Scientist: The target is the quinol monooxygenase YgiN from Pseudomonadota, and the binder is an antibody Fv.

Target sequence: MIVRTACLEGTVKPEDIDRFDAFIASEVVPLMKRFPGVRSVRVMRAQAVEDNGPMLHMTFESVYDTVDAMDHAFAHPVRQMLKRKMAEAMPLFEGRLFHITQKLLADEPVLATPELRGTDGSQES

Starting design: VH: QVQLVQSGAEVKKPGASVKVSCKASGYTFTSFAINWVRQAPGQGLEWMGEIFPYFGFTYYDEKFQGRVTMTRDTSISTAYMELSRLRSDDTAVYYCARLITDKRTPKAYWGQGTTVTVSS VL: DIQMTQSPSFLSASVGDRVTITCRASQSISNFLAWYQQKPEKAPKRLIYKASNLESGVPSRFSGSGSGTEFTLTISSLQPEDFATYYCQQRFKKPLTFGQGTKLEIK

The two are predicted to dock like this:
Amino acid sequence: MIVRTACLEGTVKPEDIDRFDAFIASEVVPLMKRFPGVRSVRVMRAQAVEDNGPMLHMTFESVYDTVDAMDHAFAHPVRQMLKRKMAEAMPLFEGRLFHITQKLLADEPVLATPELRGTDGSQES
Amino acid sequence: QVQLVQSGAEVKKPGASVKVSCKASGYTFTSFAINWVRQAPGQGLEWMGEIFPYFGFTYYDEKFQGRVTMTRDTSISTAYMELSRLRSDDTAVYYCARLITDKRTPKAYWGQGTTVTVSS
Amino acid sequence: DIQMTQSPSFLSASVGDRVTITCRASQSISNFLAWYQQKPEKAPKRLIYKASNLESGVPSRFSGSGSGTEFTLTISSLQPEDFATYYCQQRFKKPLTFGQGTKLEIK
């Protein structure tokens, strides 16, 4: 599994943050979901940057089966549609854009089981 | 080492157009906006607009709306500024600049400037 | 548009002096202000970003302060190479306007 992450490093003015988030959720995320072969998308605004890390504002993750699947998706016209829509938000942002392509090593759900409910089908007994 | 290298000086007549190029090297061109700033002789700095090369999005100062076009060619890491319907008061040095920094390139970078002279 | 007004427009000082240049914005720009130095016939050089952060390679005698509408650039001990024109620029709202400049002459 491959994760392609777009990173906006910089700032959105406090007065514009809600409008920026709303635009991303309503206009950008739907286009991200239309990339052929995309398995999932996740968009996150940084809560805090610790340890003198890069001042990331927002990250956009898209998951694909392979690099070849990602390359195929990136040739589709929806990529230019996404770029055009994202450009409408860029006036609110001051910073730079860079990308990371990552190999997904693990994506394991963690089950919370503090109470067991009707374990092992022996319940009616 | 980051560099912004601009095209050479131009002499134009009123009513003509000029297109100034700005070739970037030493960093990922598409990651940073390119600003265009001009300076008339003996005057201060005047921001003209910017282009975000990854998106192709531009923002122009209202003073130049309708006369300026900023473009880029990402295949050769080059930004362009074209100013049309030139007037004598467009005589200036025109600069491109990358004003956003990152950890690897923690400075602002300016082109060397391109002198445009508009005379009848 | 946000107007940026620098004072003084001209300043004459001696080597070793402490020099302060001010910049006023017509509305609050938070800390989105940069300071530039420009020597004759040269491209500008950024000194300070986000009001108070010293750019890499800039001598520590330069410092910036302020937020909102009032900002200062300070040179703690003026050197002969500091003869230049200094500009502030707001980066809060486009168009990203410059101040009119302060010409610093070394006496």

How does this design sit on the target?

Colleague: The heavy chain supplies most contacts. Its CDR-H2 aromatics, Phe52, Tyr54, Phe55 and Phe57, cover the target's helical stretch from Lys83 to Pro91 and nearby strand residues Leu97 and His99. Heavy-chain Ser31 hydrogen-bonds to that strand, and CDR-H3 meets target Glu94 to Arg96. Light-chain Arg91 forms a salt bridge with target Glu94, while light-chain Phe92 rests against target Lys13. Numbering is sequential along each chain. All structures and binding effects here are predictions, not experimental findings.

Scientist: Does heavy-chain I100P do anything to binding at all?

Colleague: Yes, it greatly weakens predicted binding. Ile100 in CDR-H3 lies against target Glu94 and Gly95, and with proline the binder has no reliable placement. Proline's restricted backbone may distort the loop.

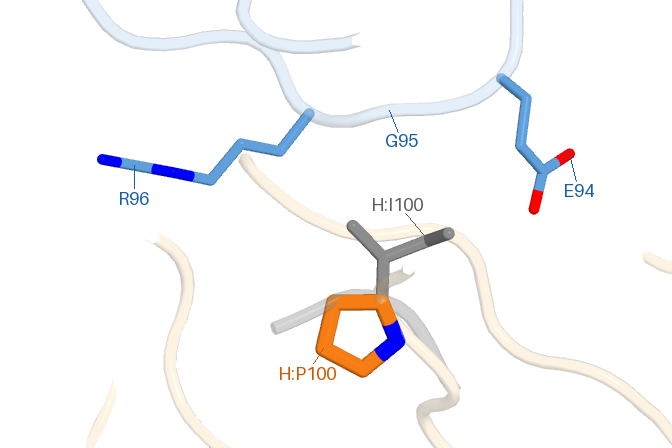
Heavy-chain I100P on the earlier pose near target Glu94, Gly95 and Arg96, with the old side chain gray, the new one orange and target residues blue. Throughout, dashed lines are the polar contacts of just the one model drawn; the text follows the consensus of the predictions, so the two can differ.

Scientist: Does heavy-chain D102W favour or disfavour binding?

Colleague: It disfavours binding in the prediction. Asp102 in CDR-H3 forms a salt bridge with target Arg96. Tryptophan cannot, and its large ring may fit poorly, but the variant's pose is too uncertain to show the cause.

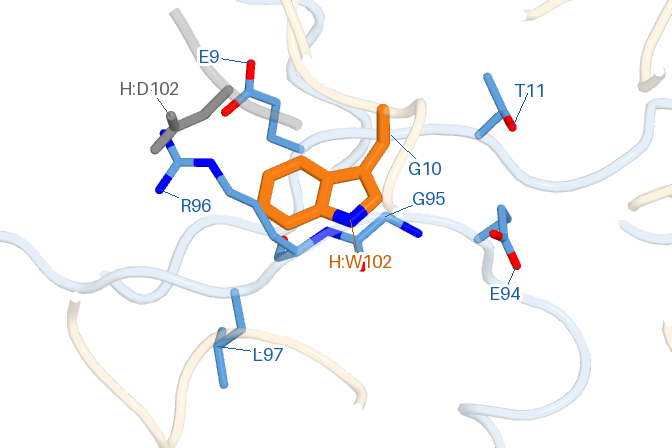
Heavy-chain D102W on the earlier pose, near target Glu9 and Arg96.

Scientist: After heavy-chain F55R/light-chain F32L, how well does it bind?

Colleague: Much less well, the prediction says, with no dependable pose. Heavy-chain Phe55 nestles among target Lys83, Met86, Ala87, Met90 and Leu97, whereas light-chain Phe32 only grazes target Thr11 and Lys13. Putting a charge into that mostly hydrophobic patch is the likelier problem, though the trial doesn't separate the swaps.

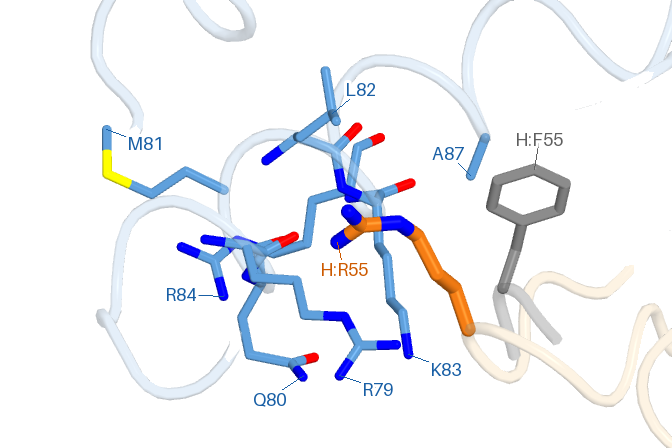
Heavy-chain F55R on the earlier pose, near target Lys83, Arg84 and Ala87.

Scientist: Would heavy-chain F52W bind any differently from the incumbent, our best design so far?

Colleague: Yes, it is predicted to bind more strongly, and it replaces the starting design as incumbent. Phe52 contacts target Met90; tryptophan keeps that contact and reaches target Phe93, Gly95 and Arg96. The larger ring seems to fill space between helix and strand.

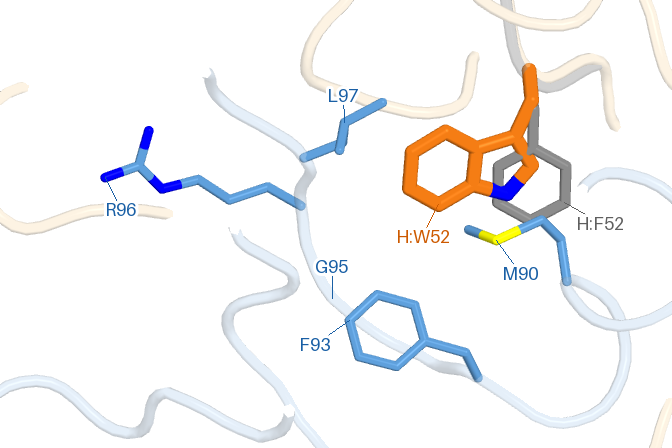
Heavy-chain F52W with target Met90, Phe93, Gly95 and Arg96.

Scientist: If we make heavy-chain D102I/T105F, do we lose affinity?

Colleague: No, predicted affinity rises, and both swaps carry forward. Position 102 gives up its salt bridge with target Arg96 and leans on target Glu9. Phe105 lies against Arg96, where threonine had no lasting contact. Heavy-chain Ile100 also shifts from target Glu94 to Arg96, and heavy-chain Arg104 gains a salt bridge with Glu9. This rearrangement may outweigh the lost bridge, but neither swap alone can be credited yet.

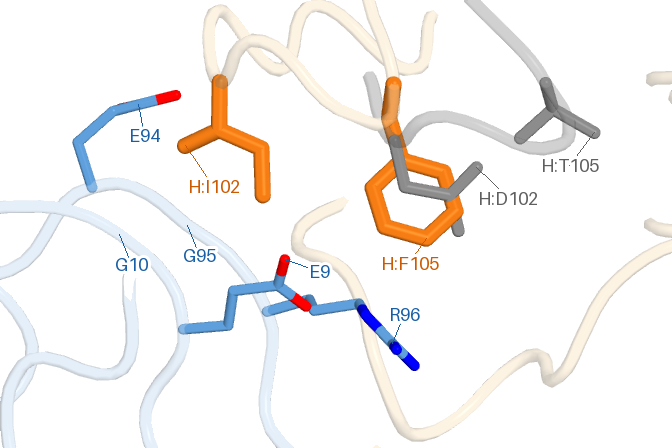
Heavy-chain D102I/T105F near target Glu9 and Arg96, with the old binder laid onto the new pose.

Scientist: Can you tell me whether heavy-chain S31R/R104E improves or worsens binding?

Colleague: It worsens modelled binding sharply, leaving no trustworthy pose. Ser31 hydrogen-bonds to the backbone of target Leu97, and Arg104 pairs with target Glu9. Arginine could crowd the first site and glutamate could be repelled at the second; either or both may matter.

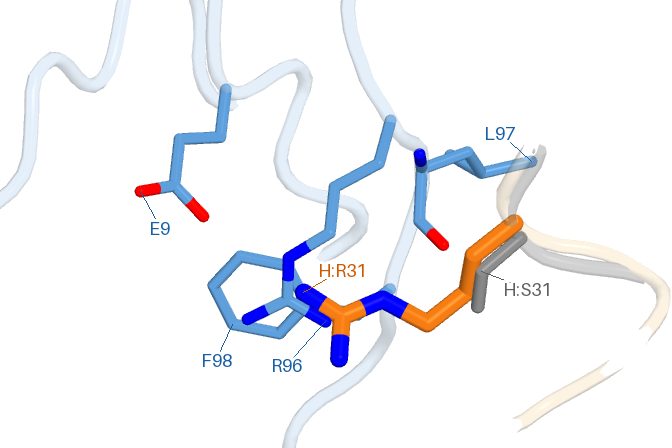
Heavy-chain S31R on the earlier pose, near target Arg96, Leu97 and Phe98.

Scientist: Does heavy-chain I100S have any effect on binding?

Colleague: Yes, it is predicted to weaken it. Ile100 now rests on target Gly95 and Arg96, while serine keeps no consistent contact. Heavy-chain Ile102 picks up Arg96, but heavy-chain Arg104 loses its packing against target Glu9. Serine is probably too small to hold this part of the loop against the target.

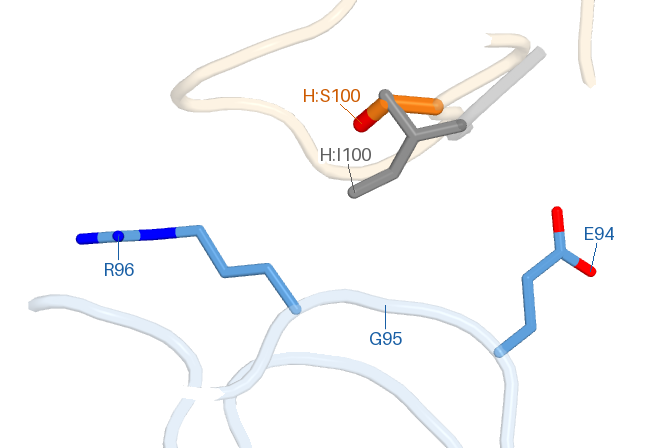
Heavy-chain I100S with target Glu94, Gly95 and Arg96.

Scientist: Comment on whether heavy-chain I102D favours or disfavours binding.

Colleague: It disfavours computed binding. Ile102 sits against target Glu9, whereas the restored aspartate only brushes target Gly10 and doesn't recover its bridge to Arg96. An acid beside Glu9 may be unwelcome. So isoleucine does contribute, at least with heavy-chain Phe105 present.

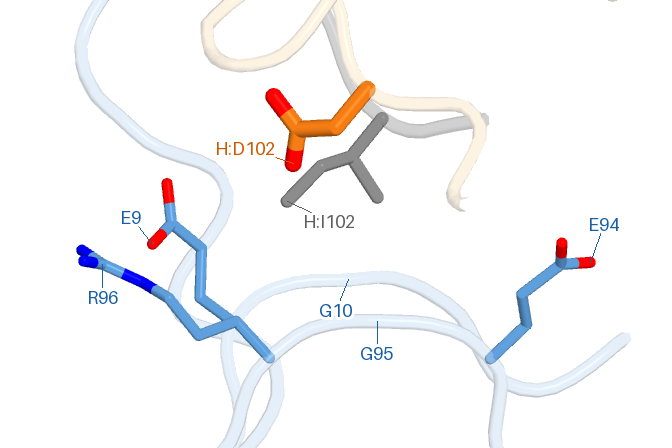
Heavy-chain I102D with target Glu9, Gly10 and Arg96.

Scientist: After heavy-chain S31I, how well does the design bind?

Colleague: It is expected to bind far less well, and its placement becomes uncertain. Ser31 in CDR-H1 bonds to the backbone of target Leu97 through both its own backbone and its hydroxyl. Isoleucine lacks the hydroxyl and adds bulk, as arginine does, suggesting this close approach needs a small polar residue.

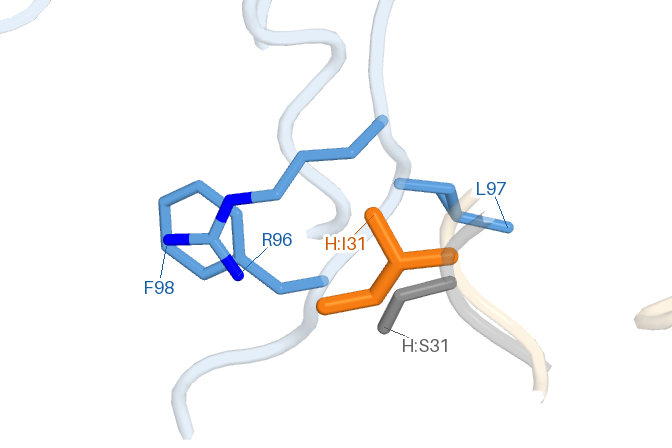
Heavy-chain S31I on the earlier pose, near target Arg96, Leu97 and Phe98.

Scientist: Would light-chain F32Y/F92Y bind any differently from the incumbent?

Colleague: Yes, more strongly by prediction, so both are kept. Both rings still lie against target Lys13, and position 92 retains its backbone hydrogen bond there. Tyr92 adds packing and a hydrogen bond with target Glu15, while the backbone of heavy-chain Thr101 gains a bond to target Glu94. The Tyr92 hydroxyl plausibly helps, but the trial doesn't isolate it.

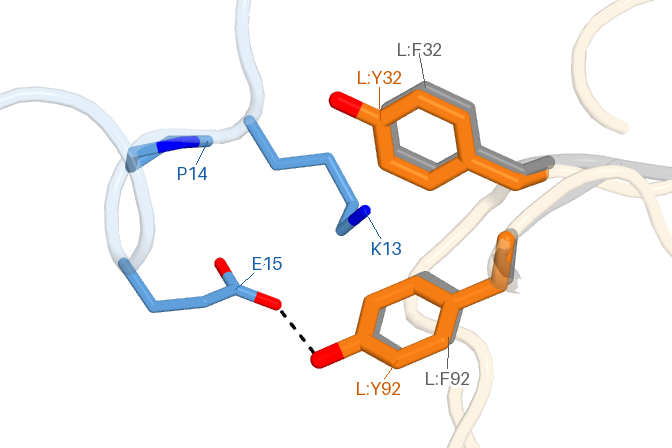
Light-chain F32Y/F92Y with target Lys13, Pro14 and Glu15.

Scientist: If we make light-chain K93D, do we lose affinity?

Colleague: No, predicted affinity is about the same, and the incumbent stays. Lys93 in CDR-L3 has no stable contact, and aspartate merely skims target Lys13, apparently too loosely for the opposite charges to help. Heavy-chain Ile100 loses contact with target Gly95 at no evident net cost.

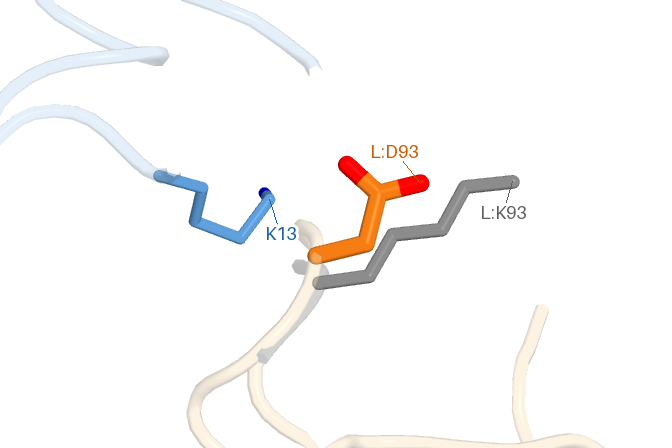
Light-chain K93D with target Lys13.

Scientist: Does heavy-chain Y54Q improve or worsen binding?

Colleague: It worsens it in the model. Tyr54 spans target Lys83, Leu97 and His99. Glutamine keeps only Leu97, and neighbouring heavy-chain Phe55 loses target Ala87. A broad, rigid ring seems better suited to bridging helix and strand.

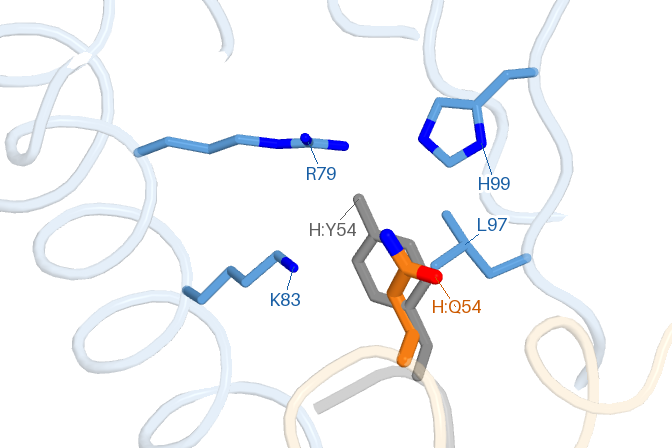
Heavy-chain Y54Q with target Arg79, Lys83, Leu97 and His99.

Scientist: Does heavy-chain F55N do anything to binding?

Colleague: Yes, it weakens predicted binding severely. Asparagine still touches target Lys83 and Ala87 but loses Met86, Met90 and Leu97. Together with the earlier arginine trial, this suggests the patch needs a large hydrophobic side chain.

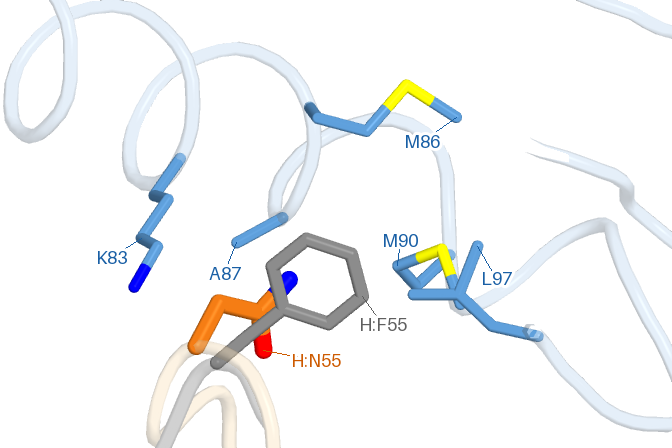
Heavy-chain F55N with target Lys83, Met86, Ala87, Met90 and Leu97.

Scientist: Would you say heavy-chain T58A favours or disfavours binding?

Colleague: It strongly favours modelled binding and joins the incumbent. Neither threonine nor alanine makes lasting target contact here, but the CDR-H2 neighbours change. Tyr54 gains hydrogen bonds to target Arg79 and His99, and Phe57 trades target Pro91 for Lys83. Alanine may let the loop settle differently, though its own contacts don't explain the gain.

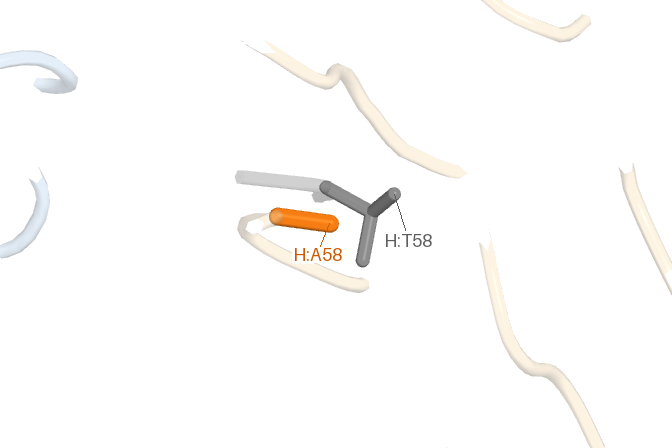
Heavy-chain T58A, with no target residue close enough to be drawn.

Scientist: After heavy-chain I102F, how well does it bind?

Colleague: About as well as before, by prediction, so isoleucine stays. Both side chains touch target Glu9, and phenylalanine exchanges target Gly95 for Met55. That looks like an even trade between hydrophobic residues.

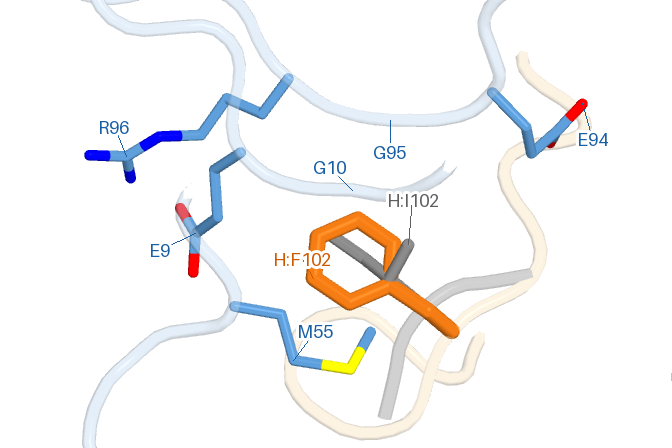
Heavy-chain I102F with target Glu9, Met55 and Gly95.

Scientist: Would heavy-chain W52V/F57E bind any differently from the incumbent?

Colleague: Yes, far more weakly in the prediction. Valine loses Trp52's contacts with target Met90 and Phe93. Phe57 lies along target Gln80, Lys83, Arg84 and Ala87, of which glutamate keeps only Ala87. The pose shifts, and hydrogen bonds disappear between heavy-chain Tyr54 and target Arg79, and between light-chain Lys94 and target Pro91. Lost aromatic surface is a likely cause, though each swap's share is unknown.

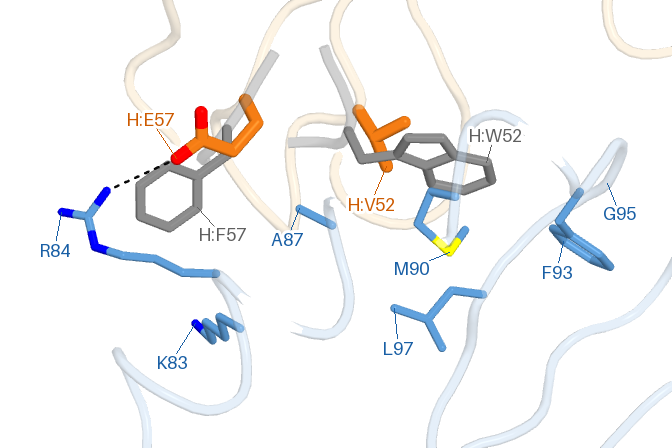
Heavy-chain W52V/F57E with target Lys83, Arg84, Ala87, Met90 and Phe93.

Scientist: Which design ranks best overall?

Colleague: The one carrying heavy-chain F52W/T58A/D102I/T105F and light-chain F32Y/F92Y. It is predicted to bind far better than the start, and its interface is modelled with confidence.

Final design: VH: QVQLVQSGAEVKKPGASVKVSCKASGYTFTSFAINWVRQAPGQGLEWMGEIWPYFGFAYYDEKFQGRVTMTRDTSISTAYMELSRLRSDDTAVYYCARLITIKRFPKAYWGQGTTVTVSS VL: DIQMTQSPSFLSASVGDRVTITCRASQSISNYLAWYQQKPEKAPKRLIYKASNLESGVPSRFSGSGSGTEFTLTISSLQPEDFATYYCQQRYKKPLTFGQGTKLEIK

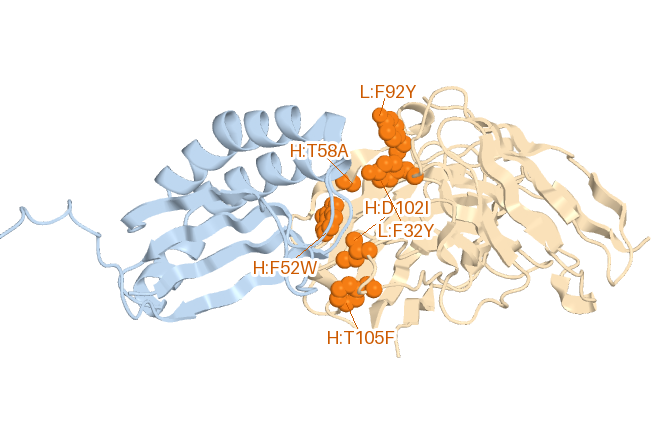
The whole final complex, with the target pale blue, the binder pale orange and side chains that differ from the start as orange spheres.

Scientist: What does this target want from a binder?

Colleague: The predictions favour aromatics at heavy-chain 52, 54, 55 and probably 57, covering the target surface around Lys83, Met90 and Leu97, with tryptophan at 52 and alanine alongside at 58. They favour serine at heavy-chain 31 for bonding to the target strand, and hydrophobic residues in CDR-H3: isoleucine at 100, and isoleucine or phenylalanine at 102.

Combined swaps give less direct support to heavy-chain Arg104 beside target Glu9, heavy-chain Phe105 against target Arg96, and light-chain Tyr32 and Tyr92 around target Lys13 and Glu15.

On the heavy chain, the predictions argue against replacing CDR-H2 rings with small, polar or charged residues, adding bulk at 31, or putting proline or serine at 100. Tryptophan at 102 fares poorly in the starting loop, and acidic residues near target Glu9 also look unfavourable.